# Fitting a minibinder to sporulation initiation phosphotransferase F

Let's begin with a phenylalanine. It sits on a helix of our target, sporulation initiation phosphotransferase F, and side chains from two helices of a 68-residue minibinder gathered around its ring.

The target: MTNKKKILFADDNQGIRKAASFIFPRENTEFYEDGISLDKKLKQSFSNPPDLVITDHEMPGINGGEIIKEYARREEFENTFFILAYGGAEEIGKRAREDGAAAYIRKPYGPVDLKNLIDKLVKS

The starting binder: SIEEEAERIFNKLIKEAEEEDAEKFRETFEELLEEYRASGGKNAERSLLQFLSFLPELIPYRRNRKRQ

Structure prediction before any mutation:
Amino acid sequence: MTNKKKILFADDNQGIRKAASFIFPRENTEFYEDGISLDKKLKQSFSNPPDLVITDHEMPGINGGEIIKEYARREEFENTFFILAYGGAEEIGKRAREDGAAAYIRKPYGPVDLKNLIDKLVKS
Amino acid sequence: SIEEEAERIFNKLIKEAEEEDAEKFRETFEELLEEYRASGGKNAERSLLQFLSFLPELIPYRRNRKRQ
């Protein structure tokens, strides 16, 4: 079902990005290695927003929480689901939800768990 | 060595993968391993190990897509 959704996936770990390419269709998914490149893409996306932004929290430059705080509640992204992936304290995920994230998921996560989370969001 | 252990782990896990997926998983593993061989850096090591840690879940996920 998500094979038609435009997805931005950001994580500074190449292994994670490679693993995600087995979950998300390459034709509809763009991968980013840091918060700076993701931020640049989002600034260029106000007229053509993505359907999903999946971002790691710990990234060089701009972390995922800062991305979500800047963009998730903007009118241009009202139909965009922001999801934070994180490996730290529960407070990080709760903060992202307060800032407008649609969901958060703790690392390590399974493909099934991530797929189910996304399916709930896009079908609701 | 990290290389030998990573190869051992990968070879054990890949036996559970569908033949088509195994080819893609192997290609990806070899790319990450080659980058580790070239640099020896902590980022390359972390990337290699992180990919391996996902394989036990990726393999059944890819298989289950055929049930839908």
């Amino acid at each position: 079902m998500t094979n038609k959704k435009k997805i931005l996936f950001a994580d500074d770990n190449q292994g994670i990005r490679k693993a995600a390419s087995f979950i998300f269709p390459r034709e509809n998914t763009e991968f980013y290695e840091d918060g700076i490149s993701l931020d640049k893409k989002l600034k260029q996306s106000f007229s053509n927003p993505p359907d999903l932004v999946i971002t790691d929290h710990e990234m060089p430059g701009i972390n995922g929480g800062e991305i979500i705080k800047e963009y998730a509640r903007r009118e241009e992204f009202e139909n965009t689901f922001f999801i934070l992936a994180y490996g730290g304290a529960e407070e990080i995920g709760k903060r992202a939800r307060e800032d407008g994230a649609a969901a958060y998921i703790r690392k390590p996560y399974g493909p099934v768990d991530l797929k189910n989370l996304i399916d709930k969001l896009v079908k609701s | 060595s990290i290389e030998e252990e990573a190869e051992r782990i990968f070879n054990k896990l890949i036996k559970e993968a569908e033949e088509e997926d195994a080819e893609k998983f192997r290609e990806t593993f070899e790319e990450l391993l080659e980058e580790y061989r070239a640099s020896g850096g902590k980022n390359a090591e972390r990337s290699l190990l992180q990919f391996l840690s996902f394989l036990p879940e990726l393999i059944p996920y890819r298989r289950n897509r055929k049930r839908q």

That ring was the target's F22, with A19 and I23 nearby, a polar stretch from D12 to Q14 on one side, and a patch around P111 on the other. The binder faced them with its second helix, including positions 24 to 35, and its third, including 43 to 65. Every structure and outcome here came from computer prediction, with nothing measured at the bench. Each round started from the best design so far, the baseline.

## 1. F25→K/E57→D

The binder's F25 lay against target F22, and its E57 against target G110. With both replaced, the design was predicted to bind far more weakly. No reliable pose emerged, though trading a ring for a charge beside F22 may have been costly.

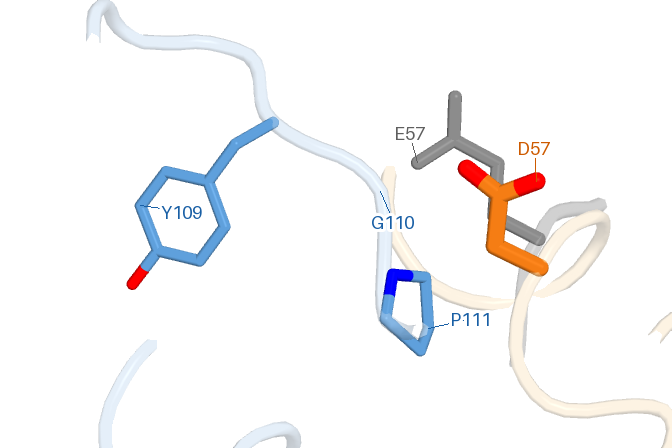
E57→D overlaid on the baseline pose near target Y109, G110 and P111, with the old side chain gray, the new one orange and target residues blue. Here and below, any dashes link polar atoms that lie close in one sampled model; the discussion ignores those that don't recur across predictions.

## 2. F25→L/L58→N

Here F25 changed along with L58, which nestled among target A19, F22, I23 and P111. The predicted effect was strongly negative, and the binder could not be placed with confidence. Asparagine's polar amide would plausibly find few partners in so greasy a spot.

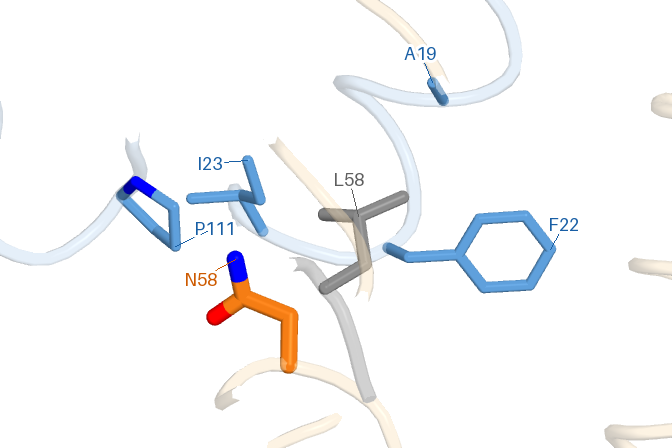
L58→N among target A19, F22, I23 and P111.

## 3. L32→P/R46→Q

Binder L32 rested on target Q14, while R46 only grazed target N13. The variant was a much poorer predicted binder, with no dependable pose. Proline lacks the backbone NH that a helix needs, so it may have disrupted the second helix.

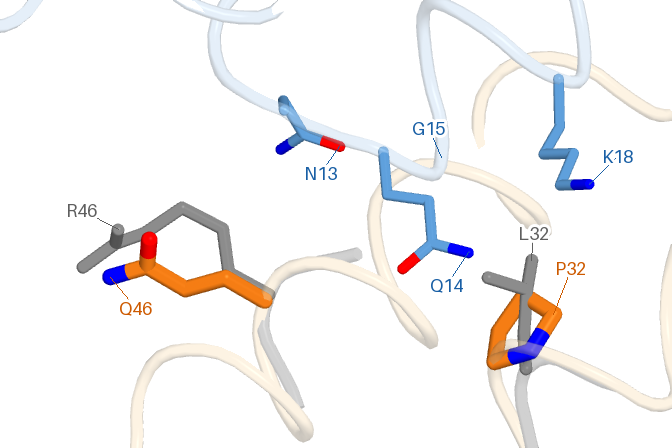
L32→P/R46→Q overlaid on the baseline pose near target N13, Q14, G15 and K18.

## 4. K24→P/F25→L/E35→D/L58→F

K24, F25 and L58 all touched target F22, and E35 hydrogen-bonded to target Q14. This combination was predicted to bind much more weakly, and its placement was uncertain. Another helical proline was one suspect among four replacements.

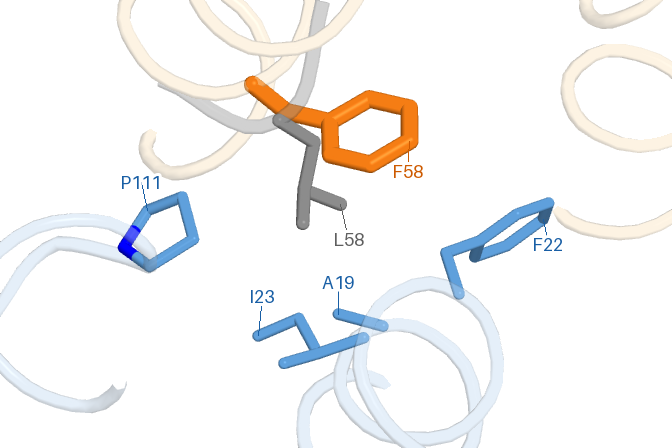
L58→F beside target A19, F22, I23 and P111.

## 5. R46→S/R62→M

R46 skimmed target N13, and R62 both leaned on target F22 and hydrogen-bonded to its backbone. Predicted binding was essentially unchanged, so the baseline stayed. S46 hydrogen-bonded to N13, M62 kept the ring contact, and binder R65 took over the backbone bond, perhaps making R62 dispensable.

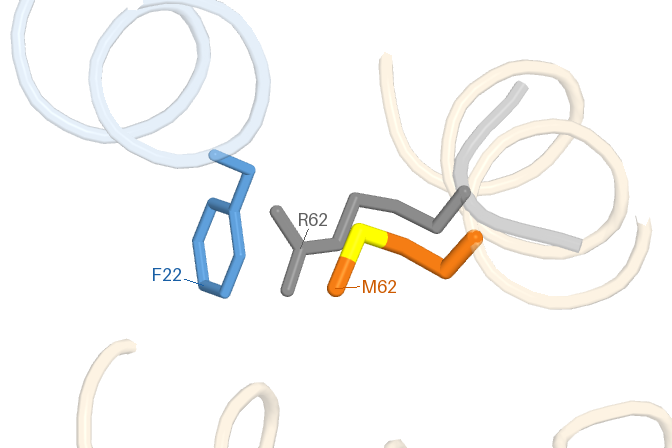
R62→M next to target F22.

## 6. K24→D/S47→Q/Q50→F/E57→D

Binder S47 hydrogen-bonded to the backbone of target Q14, and Q50 lay on target N13 and I16. K24 and E57 touched target F22 and G110, respectively. The predicted effect was heavily negative. Larger side chains might have crowded the N13 region, but without a trustworthy pose that remained a guess.

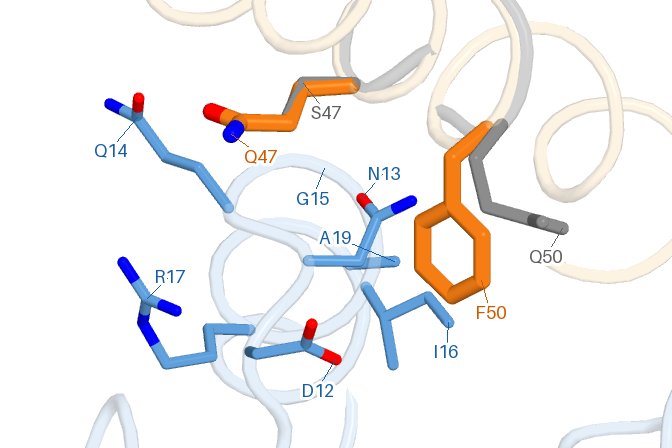
S47→Q/Q50→F overlaid on the baseline pose near target N13, Q14 and I16.

## 7. K24→M/E57→W

The charged residues resting on target F22 and G110 both became hydrophobic. The result was a poorer predicted binder. M24 still touched F22, and W57 reached target P111 as well as G110, so the contacts offered no clear explanation.

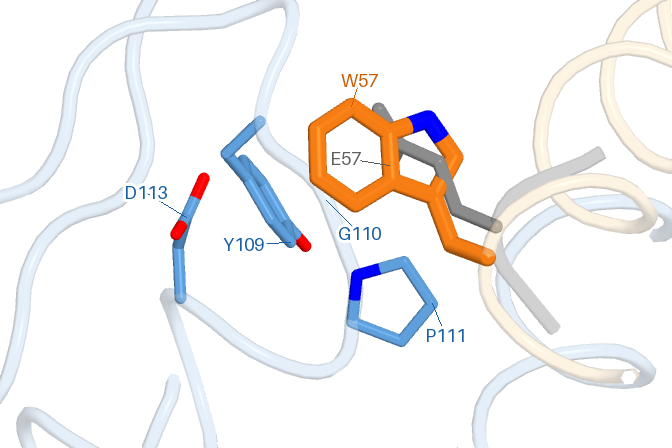
E57→W near target Y109, G110, P111 and D113.

## 8. K24→V/F25→W/E35→D/E57→I

This round altered K24 and F25 at target F22, E35 at target Q14, and E57 at target G110. The design was predicted to bind far more weakly and found no convincing pose. Valine and aspartate are both modest helix formers, which may have contributed.

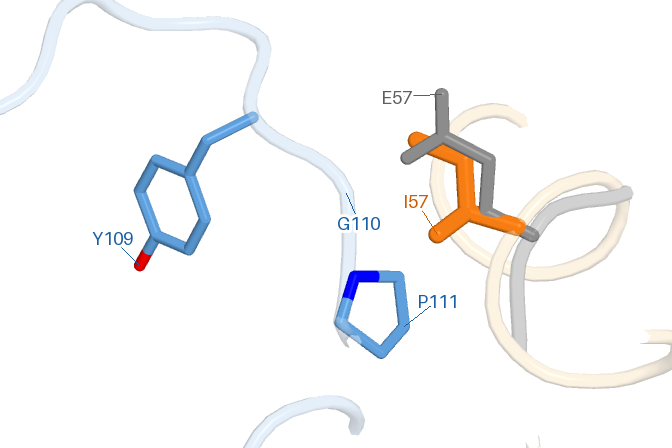
E57→I overlaid on the baseline pose near target Y109, G110 and P111.

## 9. F51→H/E57→W

Binder F51 covered target A19 and F22, and E57 bordered target G110. Together the replacements made a far poorer predicted binder, with no reliable placement. E57→W had been part of a milder loss in round 7, which cast suspicion on the smaller, more polar histidine.

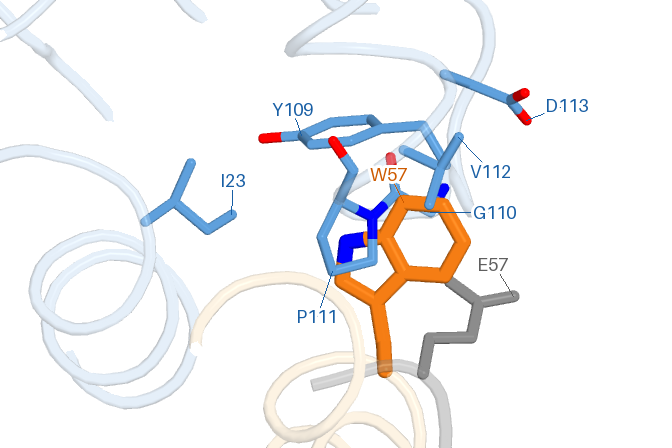
E57→W overlaid on the baseline pose near target G110, P111 and V112.

## 10. F25→L/E31→D

F25 touched target F22, while E31 formed a salt bridge with target K18. The predicted effect was negative. L25 still met F22, but binder T28 and F51 lost touch with that ring. D31 made no lasting target contact, probably because aspartate, one carbon shorter, could not reach the lysine.

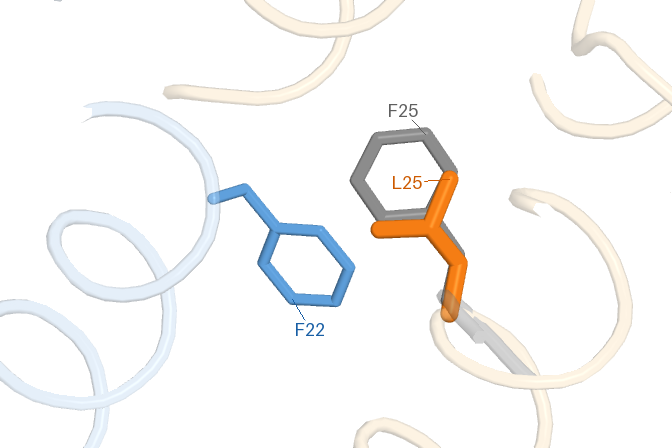
F25→L beside target F22.

## 11. S47→D/L58→F

S47 bonded to the backbone of target Q14, and L58 sat between target A19, F22, I23 and P111. This pair was predicted to bind much more weakly, leaving no credible pose. Phenylalanine may have been too bulky at 58, though the aspartate could not be ruled out.

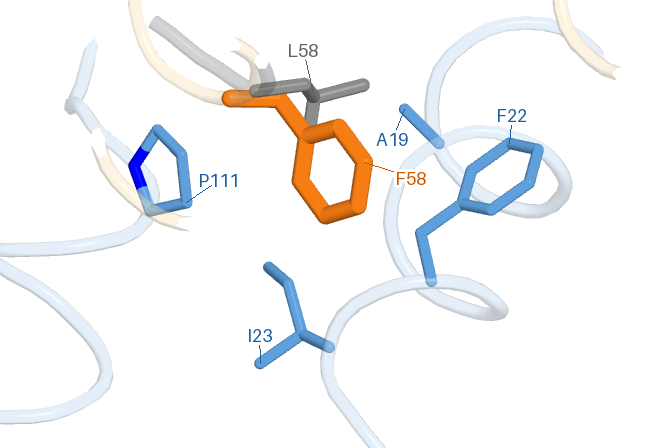
L58→F among target A19, F22, I23 and P111.

## 12. F51→Y/F54→W

F51 lay over target A19 and F22, and F54, one turn along, over target I16 and A19. The variant was predicted to bind more tightly, and both replacements entered the baseline.

Y51 now covered target G15 and A19. W54 kept the old contacts, added target A20, Y109, G110 and P111, and hydrogen-bonded to the Y109 backbone. Tryptophan's broad ring and NH donor seemed well suited to bridging the target's helix and loop, although the two replacements shared the credit.

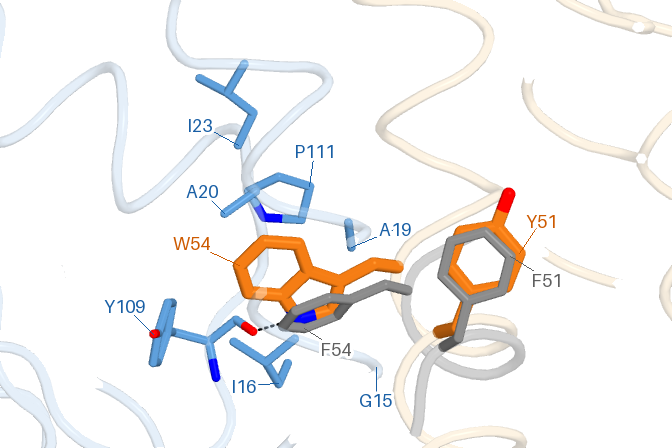
F51→Y/F54→W against target G15, I16, A19, A20, Y109 and P111.

## 13. E31→Q/W54→Y

E31 paired with target K18, and W54 stretched from target I16 to P111. Changing them gave a poorer predicted binder. Neutral Q31 merely brushed target Q14 and K18. Y54 kept the bond to the target's Y109 backbone but covered less, losing A20 and G110. Either the missing charge or the smaller ring could have been responsible.

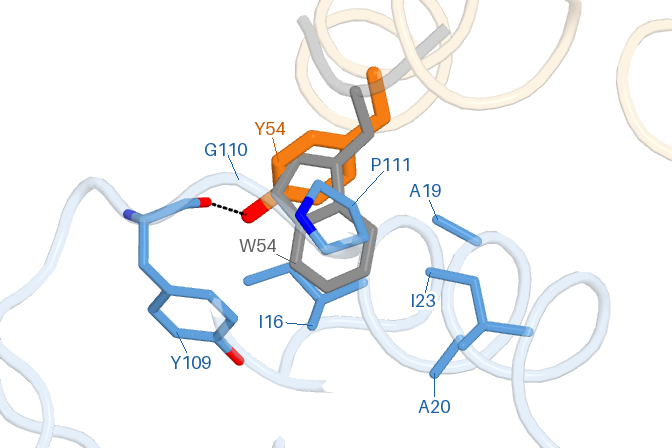
W54→Y near target I16, A19, A20, Y109 and P111.

## 14. K24→L/E57→L

K24 touched target F22. In this baseline, E57 lay on target P111 and V112 and hydrogen-bonded to the V112 backbone. The predicted effect was negative. L24 stayed on F22, but L57 retained only P111. Leucine's side chain cannot hydrogen-bond, which may explain part of the loss.

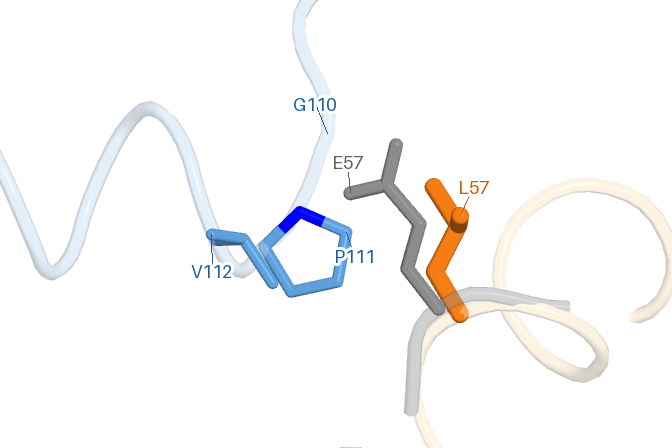
E57→L near target G110, P111 and V112.

## 15. K24→R/T28→F

Binder K24 rested on target F22, and T28 by now touched only target K18. This design was a better predicted binder and became the baseline. F28 lay against both K18 and F22, while R24 kept F22 and hydrogen-bonded to target S21, despite approaching the like-charged target R26. A ring spanning the lysine's carbon chain and F22 plausibly helped, as might the new bond.

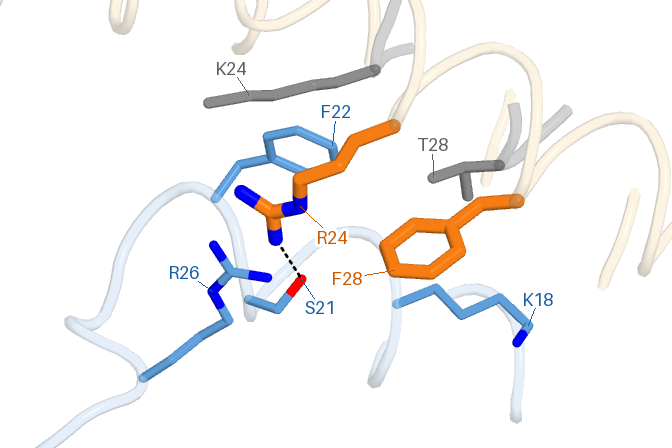
K24→R/T28→F near target K18, S21, F22 and R26.

## 16. F25→M/N43→K/S47→D/R62→L

F25 and R62 flanked target F22, with R62 also bonding to its backbone. N43 had no stable target contact, and S47 hydrogen-bonded to target N13 and the Q14 backbone. The predicted effect was positive, and all four were carried forward.

M25 and L62 both lay on F22. K43 reached the backbone of target D12, and D47 kept serine's bonds while settling against N13 and Q14. Better anchoring at this polar end may have helped, but no replacement was isolated. Notice that S47→D had also appeared in round 11, so that loss probably reflected L58→F or the different baseline.

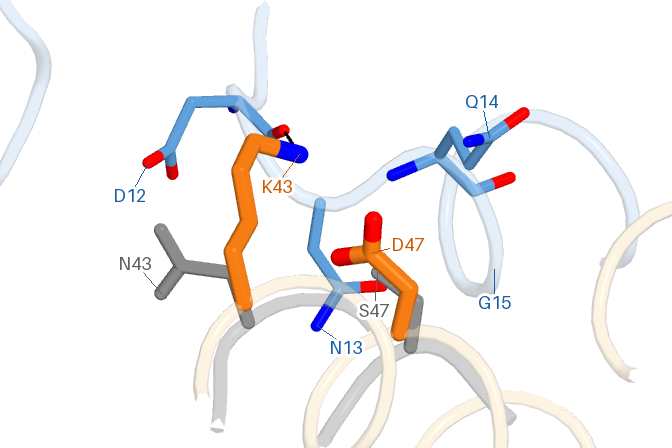
N43→K/S47→D near target D12, N13, Q14 and G15.

## 17. R24→F/F28→L/D47→E/Y51→F

R24 touched target F22, F28 target K18 and F22, D47 target N13 and Q14, and Y51 target G15, K18 and A19. The variant was predicted to bind far more weakly.

The binder shifted. L28 left F22, F51 kept only G15, and binder E31 lost its salt bridge to K18. E47 gained one with target K107 but sat near the acidic target D11, D12 and D56. Repulsion and lost packing probably outweighed the new pairings.

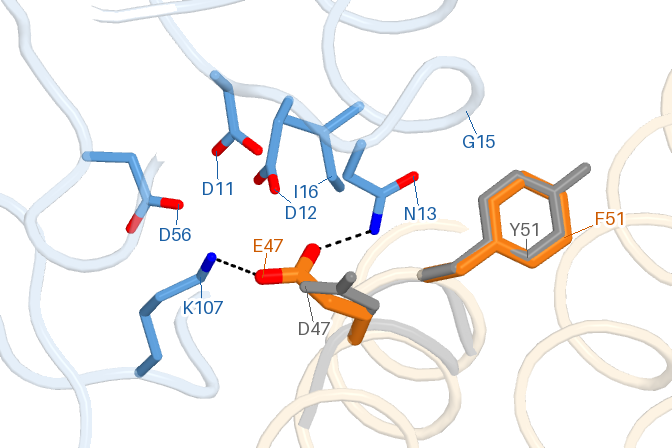
D47→E/Y51→F near target D11, D12, N13, G15, D56 and K107, with the old binder overlaid on the new pose.

## 18. L62→F/R65→L

Binder L62 sat against target F22, and R65 lightly brushed target F22 and I23. These replacements yielded a much poorer predicted binder. The pose moved: F62 held F22, but binder R24 and M25 lost it, L65 had no lasting contact, and E31 parted from target K18. The added ring may have displaced its neighbors around F22.

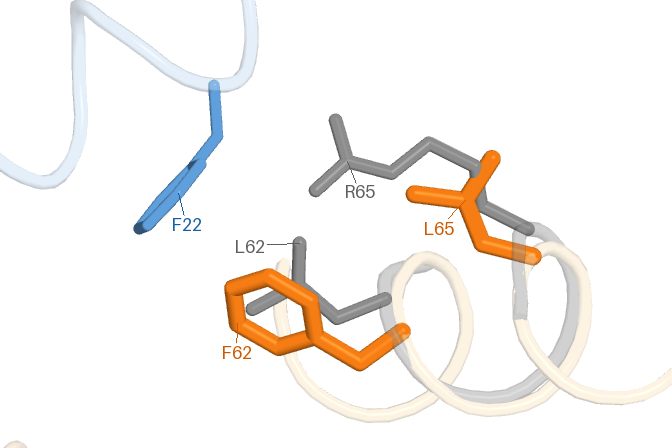
L62→F/R65→L near target F22, with the old binder overlaid on the new pose.

## 19. R46→T/Q50→L/E57→K/L58→I

R46 made a backbone hydrogen bond with target N13, and Q50 touched target N13 and I16. E57 lay on target P111 near the like-charged D113, and L58 met target A19, F22, I23 and P111. The predicted effect was strongly negative.

T46 and L50 both lost N13, and I58 kept only F22. K57 stayed on P111, with no salt bridge to D113. Isoleucine branches closer to the backbone than leucine and may have filled the spot poorly.

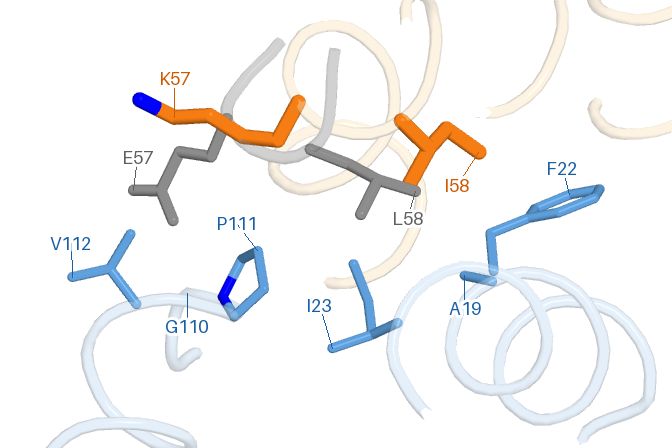
E57→K/L58→I near target A19, F22, I23, P111 and V112.

## What this target wants

The best design came from round 16 and carried the replacements from rounds 12, 15 and 16. It was predicted to bind far more tightly than the start, with a confidently modelled interface.

Its sequence: SIEEEAERIFNKLIKEAEEEDAERMREFFEELLEEYRASGGKKAERDLLQYLSWLPELIPYLRNRKRQ

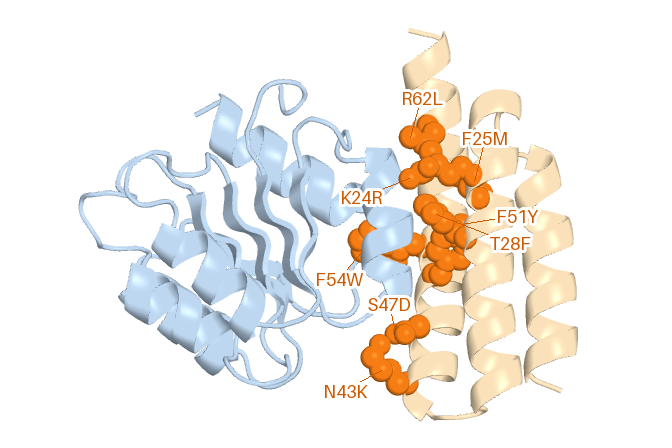
The final complex, with the target pale blue, the binder pale orange and side chains that differ from the start as orange spheres.

So what did the predictions favor? At the center, they favored surrounding target F22 with nonpolar surface from binder R24, M25, F28, L58 and L62. Every variant that gave up leucine at 58 was a far poorer predicted binder, though always with other changes. They also favored large aromatics: Y51 over target G15, K18 and A19, and W54 spanning I16 to P111 while bonding to the Y109 backbone.

At the edges, the preferred side chains were mostly polar and of the right length. Binder E31 reached target K18, E35 bonded to Q14, and K43 and D47 held the stretch from D12 to Q14. Glutamate remained at 57, beside target P111.

The predictions argued against helical prolines, shortening or neutralizing E31, hydrophobic replacements at 57, histidine at 51, a longer acid at 47, and phenylalanine at 58 or 62. Since every round combined replacements, each of these preferences remains an inference.